# A minibinder against a Thermomonosporaceae luciferase domain-containing protein

A phenylalanine is the only aromatic residue in this site on a luciferase domain-containing protein from Thermomonosporaceae. It sits beside a leucine-rich helical surface dotted with serines and bordered by arginine and lysine. All structures here are models, and every verdict on binding comes from calculation rather than experiment.

Target sequence: MRRGRRPRSVSYAELALGRFRDWPLTACRADCPPGRALSLDGRQIVHLHQGNLAEVLLTEQVARRLTEALTASGRVAIPPDTGWVQVHLDTESDLFLLQSLVSLAIKANAPVQGPSRRATTACPHVRPTRA

Starting binder, 94 residues: QIRARIREKEDGLEFVIEFDDLDAVKSFVKNFVKNMEKNLGLKVEMEEDEEKKKVTVTVKPKDEDYDKRRALALAKLHFAILAEMMNLDPEVEQ

The predicted pose of the binder on its target:
């Protein structure tokens, strides 16, 4: 019976998609399955994978400038030389961090974004690091 | 012109933003402060000085049992992100 029972496991990834609904991003399928993505002008800058893994394309330049703070936080992984950063969405504070990172990614990719069609810097989808 | 500094204190962080346009910076910072307090379990205070064109955000753990090192590192990260959003290179004072 669907009444009174709804997928209670609205994952933090699904909550994140809801929070970005009015942002200048288009929801689509991630280039690296399985998962969802948010695209800025045809470029995927956010990936949401199974296990509540979020990836955000900050660019290499911005990620380098923030490396110390990102690493010290203990919440963000920085695959080298990709421009992507990774956050597991386990808590509300992780959603807040994701919102901050996506805000920055929109800014970082808007003015320096070449006409890069569906080009994504290699998505560093981390194999189940929780396994 | 906007300048940002992060000052590490023994019991917290102090984020100082100097600005020419109060309204542009103030609402942005207020929303950020509200989210930090709600989502990070920190005590966050915001002081505005319109004459000096300065906003000071002070961040402290709510209690001693909290993992304050992780929470303060997250707050510092959020301040660094905010500075990047404003095209600033915040100076960290030790």
């Amino acid at each position: 019976m669907r009444r009174g029972r709804r997928p209670r496991s609205v994952s933090y990834a699904e909550l994140a998609l809801g929070r970005f609904r009015d942002w200048p991003l288009t929801a689509c399928r991630a280039d690296c399955p399985p998962g969802r993505a948010l695209s800025l002008d045809g470029r995927q800058i956010v990936h949401l994978h199974q296990g509540n893994l979020a990836e955000v394309l900050l660019t290499e330049q911005v990620a380098r400038r923030l490396t110390e703070a990102l690493t010290a936080s203990g919440r963000v992984a920085i695959p080298p030389d990709t421009g992507w950063v990774q956050v597991h969405l386990d808590t509300e504070s992780d959603l807040f961090l994701l919102q901050s990172l996506v805000s920055l990614a929109i800014k970082a990719n808007a003015p320096v974004q070449g006409p890069s069609r569906r080009a994504t810097t290699a998505c560093p989808h981390v194999r189940p690091t929780r396994a | 012109q906007i300048r940002a500094r992060i000052r590490e204190k023994e019991d917290g962080l102090e984020f100082v933003i100097e600005f020419d346009d109060l309204d542009a910076v103030k609402s942005f910072v207020k929303n950020f402060v509200k989210n930090m307090e709600k989502n990070l379990g920190l005590k966050v205070e915001m002081e505005e000085d319109e004459e000096k064109k300065k906003v000071t955000v002070t961040v402290k753990p709510k209690d001693e049992d909290y993992d304050k090192r992780r929470a303060l590192a997250l707050a510092k990260l959020h301040f660094a992100i905010l500075a990047e959003m404003m095209n600033l290179d915040p100076e960290v004072e030790q």

The binder's second helix lays L77, I81 and M85 along the target's leucines, while N35 and N39 of its first helix meet target F96. Binder E84 forms a salt bridge with target R65, and binder N87 hydrogen-bonds to target K107. Mutations are always in the binder, and each mutant is built on and compared with the best design so far.

## Along the binder's second helix

The first mutant combines L74->Q and M85->L, and predicted affinity is about the same. Glutamine rests against target R75 as leucine did, and L85 keeps methionine's contacts with target S103, L104 and K107. With the same partners retained, the starting design stays in place.

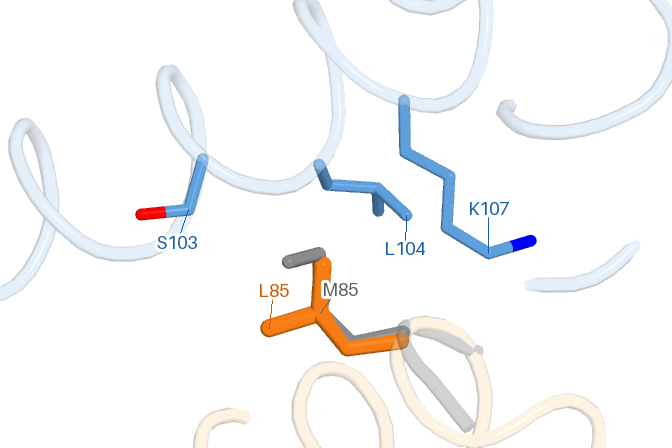
M85->L beside target S103, L104 and K107, with the old side chain gray, the new one orange and target residues blue. Dashes in these pictures mark polar contacts in a single prediction; the discussion ignores those that don't recur across predictions.

I81->L with M85->Y is also computed to be neutral. L81 still meets target S100 and L101 but loses L104, while Y85 retains the old contacts and adds a backbone hydrogen bond to target K107. The loss and gain may cancel, or neither may matter much.

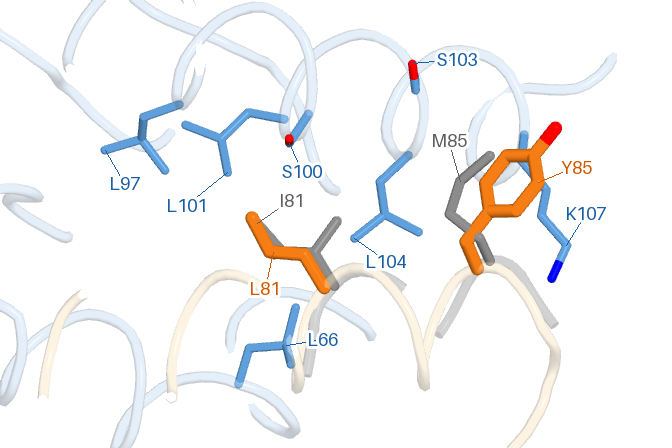
I81->L and M85->Y near target S100, L101, S103, L104 and K107.

Together, M36->F, H78->F, A80->L and E84->I leave predicted binding essentially unchanged. F36 and L80 make fuller contact with target F96 and L66, respectively. However, F78 cannot keep histidine's hydrogen bond to target S100, I84 gives up the salt bridge to target R65, and binder L77 and I81 lose some packing. Binder D89 now pairs with that arginine, which may offset the missing glutamate.

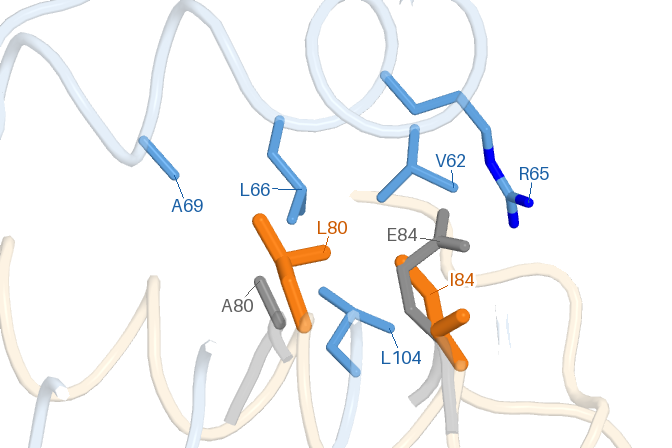
E84->I and A80->L with target V62, R65, L66, A69 and L104.

Pairing K34->E with M85->L makes no real difference to predicted affinity. Position 34, on the first helix, has no lasting contact with the target under either charge, and L85 again reproduces methionine's contacts. None of these mutations is carried forward.

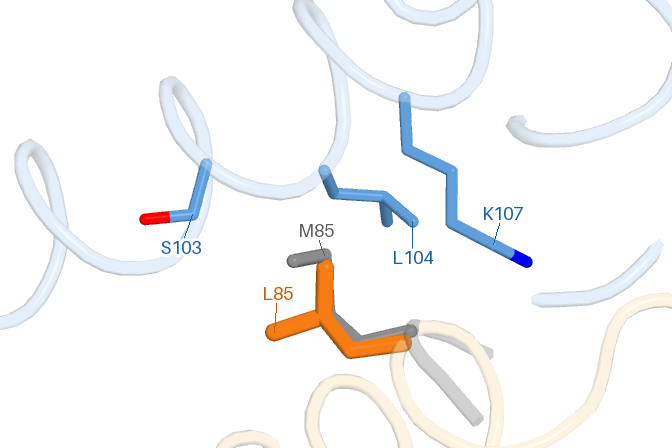
M85->L against target S103, L104 and K107.

## The patch around target L70 and its neighbors

The mutant carrying N39->Q, A73->F, L74->I and L77->V is predicted to bind much more weakly and is discarded. Binder L77 spans target A69, L70, S73 and L97, whereas the shorter valine reaches only L70. I74 merely grazes target R75, Q39 loses target S93, and F73 settles against target S73. Thinner packing is a plausible cause, but no single mutation can be blamed.

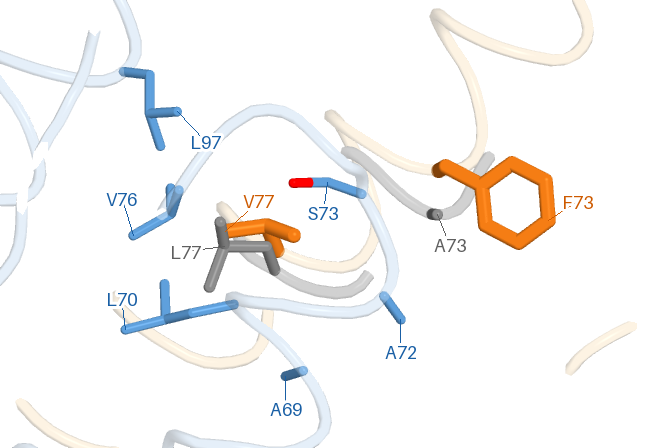
L77->V and A73->F near target A69, L70, A72, S73 and L97.

L40->M plus L77->Y is computed to be unfavorable, so neither is kept. M40, in a loop, adds target S93 and L97 to its contact with F96. Y77 trades target A69 and S73 for V76 and L101, and hydrogen-bonds to the backbone of target L97. These gains do not explain the decline, though the large polar ring may fit the patch less comfortably than leucine.

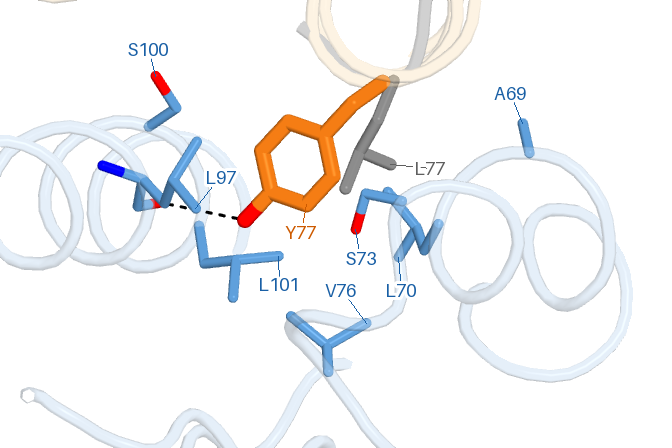
L77->Y among target A69, L70, S73, V76, L97 and L101.

N35->F, R70->I, L77->P and E84->Y together are predicted to diminish binding sharply, and are dropped. F35 stays on target F96, and I70 removes a positive charge from near target R75. Y84 reaches target V62 but forfeits the R65 salt bridge, while P77 loses target A69 and S73. Proline lacks the backbone NH that a helix uses for hydrogen bonding, making it a likely, though unisolated, contributor.

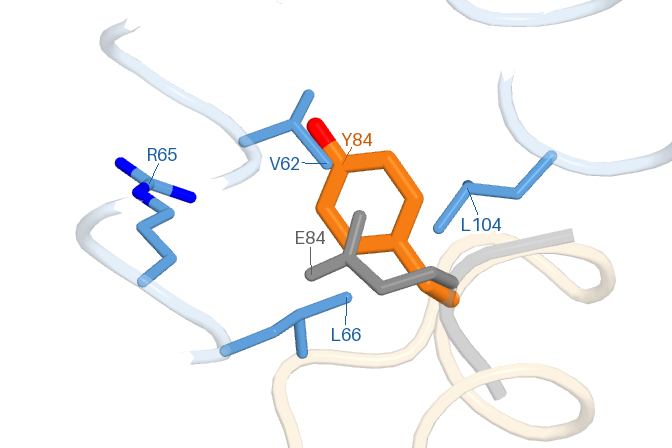
E84->Y beside target V62, R65, L66 and L104.

With L40->V, L74->F, H78->I and M85->L, predicted affinity holds level, and the starting design remains the best design so far. V40 leaves target F96, I78 loses target L97 and the S100 hydrogen bond, and L85 no longer meets target K107. F74 picks up target L97 as binder L77 lets go of it, which may compensate in part.

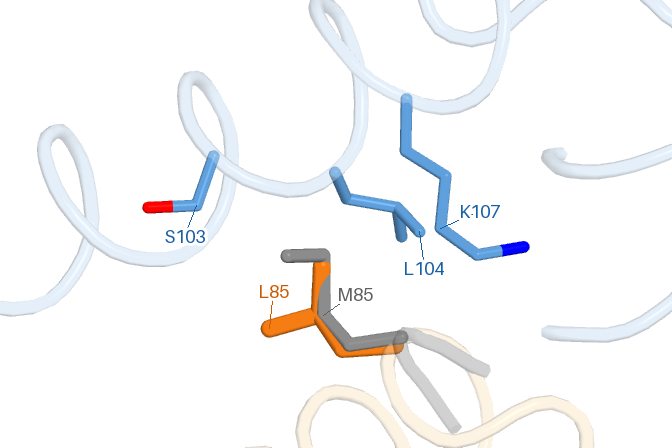
M85->L next to target S103, L104 and K107.

N39->Y with L77->V is predicted to bind about as tightly as before and is not adopted. V77 again touches only target L70, while Y39 extends to target E92 as well as S93 and F96. Valine therefore does not always bring a large penalty. Either tyrosine makes up for it, or the earlier drop depended on valine's companion mutations.

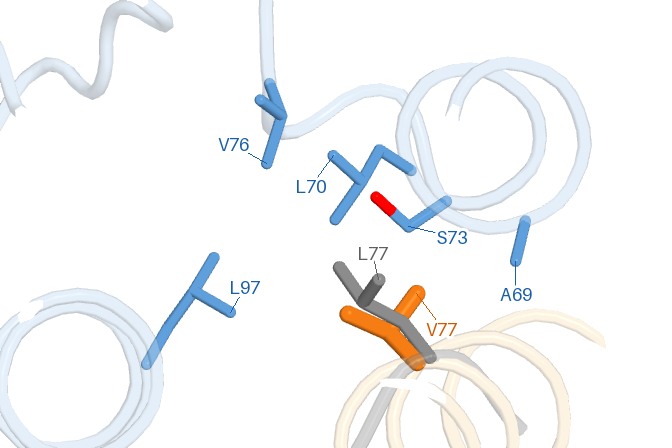
L77->V facing target A69, L70, S73, V76 and L97.

Predicted affinity is far lower for N39->P, A73->M, L77->E and E84->Q, and the set is rejected. M73 contacts target A72 and S73. E77 hydrogen-bonds to that serine but loses target A69 and L97, and placing a carboxylate against target L70 probably costs favorable hydration. Q84 loses the salt bridge to target R65. P39 may also disturb the first helix, since its own contact with target S93 and binder N35's with target F96 both disappear.

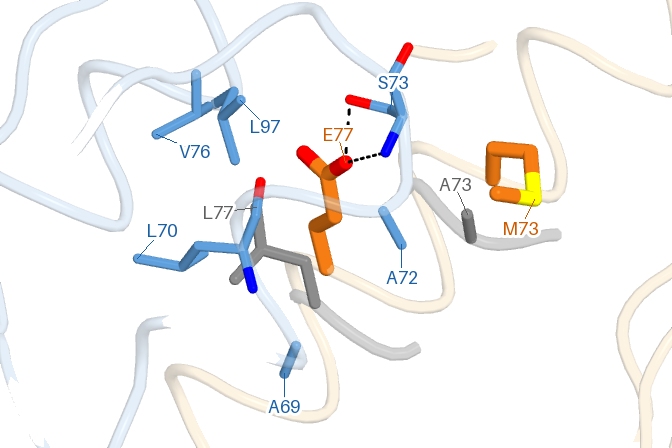
L77->E and A73->M near target A69, L70, A72, S73 and L97.

## Target F96, S100 and the edges of the site

The combination F15->L, K54->T, A73->N and H78->Q is computed to be neither favorable nor unfavorable, and is not retained. Positions 15 and 54 lie on strands that do not engage the target. N73 gains a hydrogen bond to the backbone of target A72. Q78 preserves the bond to target S100, as an amide can, but loses target L97, and binder I81 slips off target L101.

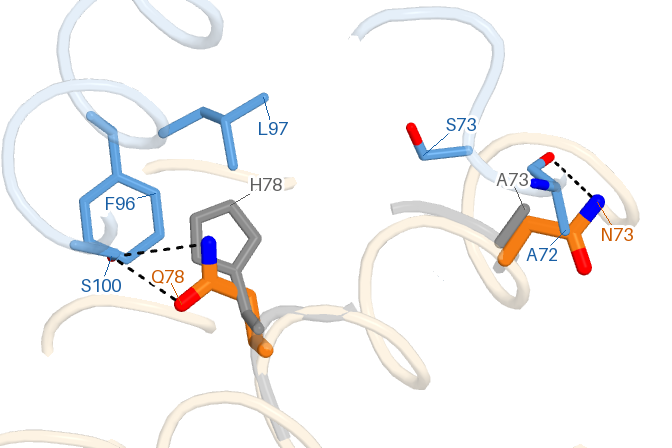
H78->Q and A73->N with target A72, S73, F96, L97 and S100.

M36->W alone has no appreciable effect on predicted binding, so methionine stays. Tryptophan turns a glancing contact with target F96 into a full one, as phenylalanine did earlier. More aromatic surface at this position does not seem to be enough.

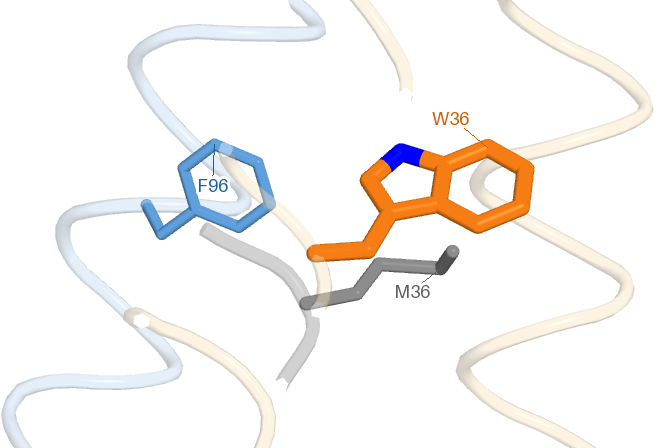
M36->W beside target F96.

M85->I with M86->L is predicted to boost binding, and this mutant becomes the best design so far. At the end of the second helix, I85 meets the same target residues as methionine: S103, L104 and K107. Position 86 stays out of contact, so the contacts do not account for the gain. Less flexible side chains might steady this end of the interface, but the credit belongs to the pair.

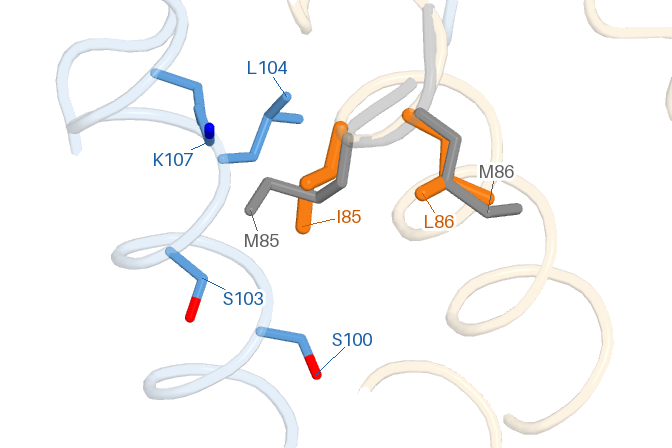
M85->I and M86->L near target S100, S103, L104 and K107.

On that background, F32->Y is computed to be favorable and is carried forward. Binder F32, on the first helix, only skims target F96 and S100. Tyrosine sits firmly against both and hydrogen-bonds to S100, although binder L40 loses touch with F96. This mutation stands alone and adds just a hydroxyl, suggesting that the bond to the serine anchors the ring beside the target's phenylalanine.

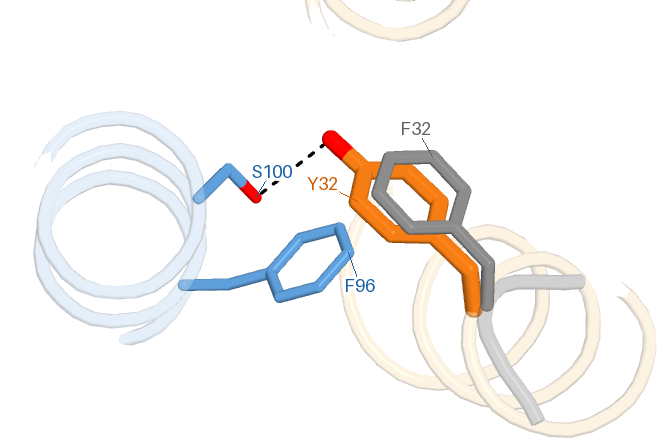
F32->Y with target F96 and S100.

A73->N, now on its own, leaves predicted affinity much as it was, and alanine is retained. The asparagine again touches target A72 and hydrogen-bonds to its backbone, where alanine makes only slight contact. At this edge of the site, the bond may simply replace one made to water.

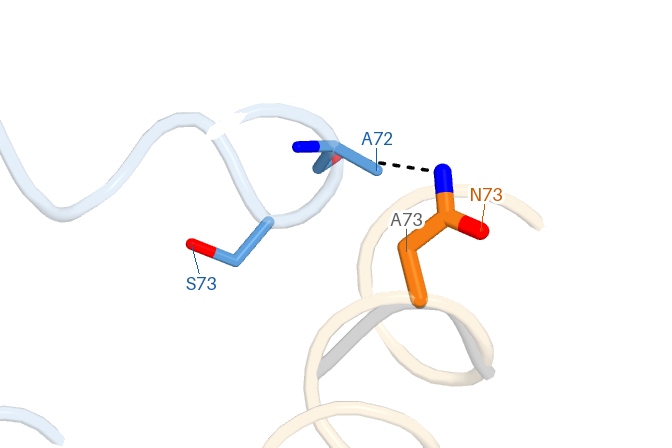
A73->N beside target A72 and S73.

The mutant with V16->I, I17->M, N35->Q and T58->D is predicted to bind more tightly and becomes the best design so far. Q35 lies against target F96 just as asparagine did, and the other positions are on strands with no persistent target contact. A better fit of the longer amide or a subtle change in the binder's fold is possible, but the contacts do not distinguish them.

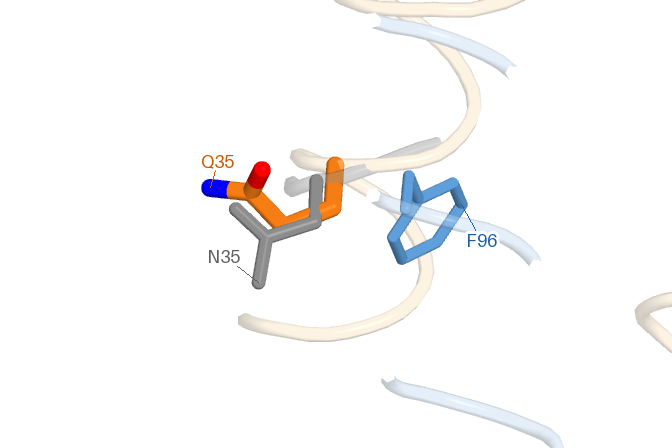
N35->Q against target F96.

## The assembled interface

That last mutant is the best overall, with a confidently modelled interface and much higher predicted affinity than the start. It carries V16->I, I17->M, F32->Y, N35->Q, T58->D, M85->I and M86->L.

Final binder: QIRARIREKEDGLEFIMEFDDLDAVKSFVKNYVKQMEKNLGLKVEMEEDEEKKKVTVDVKPKDEDYDKRRALALAKLHFAILAEILNLDPEVEQ

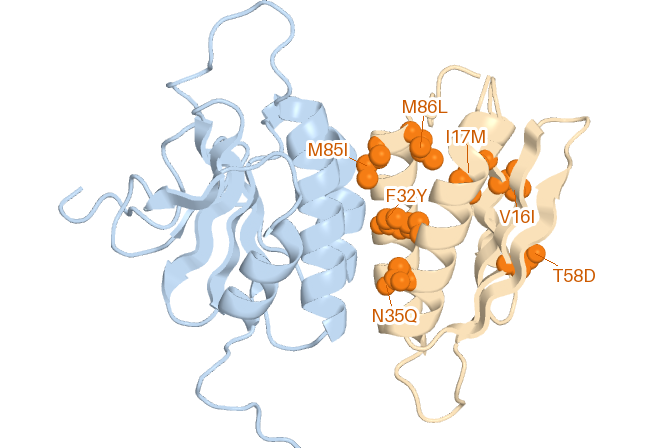
The final complex, with the target pale blue, the binder pale orange and side chains that differ from the start as orange spheres.

## What this target wants

The predictions favor a hydrophobic helical face over the target's leucines. Binder L77 covers target A69, L70, S73 and L97, and binder I81 covers target S100, L101 and L104. Isoleucine at 85, against target L104, is favored together with leucine at 86.

Target F96 is surrounded by binder Y32, Q35, M36, N39 and H78. The clearest single preference is tyrosine at 32, which offers a ring to that phenylalanine and a hydroxyl to target S100. At the border, binder E84 and N87 supply acidic and amide partners for target R65 and K107, although the salt bridge at 84 appears replaceable.

The predictions argue for keeping leucine at 77, since no mutant replacing it improves. Avoid charge or a bulky polar ring there, and proline in either helix, bearing in mind that these warnings come from combined mutations. Extra bulk at 36 or an added hydrogen bond from 73 brings no predicted benefit by itself.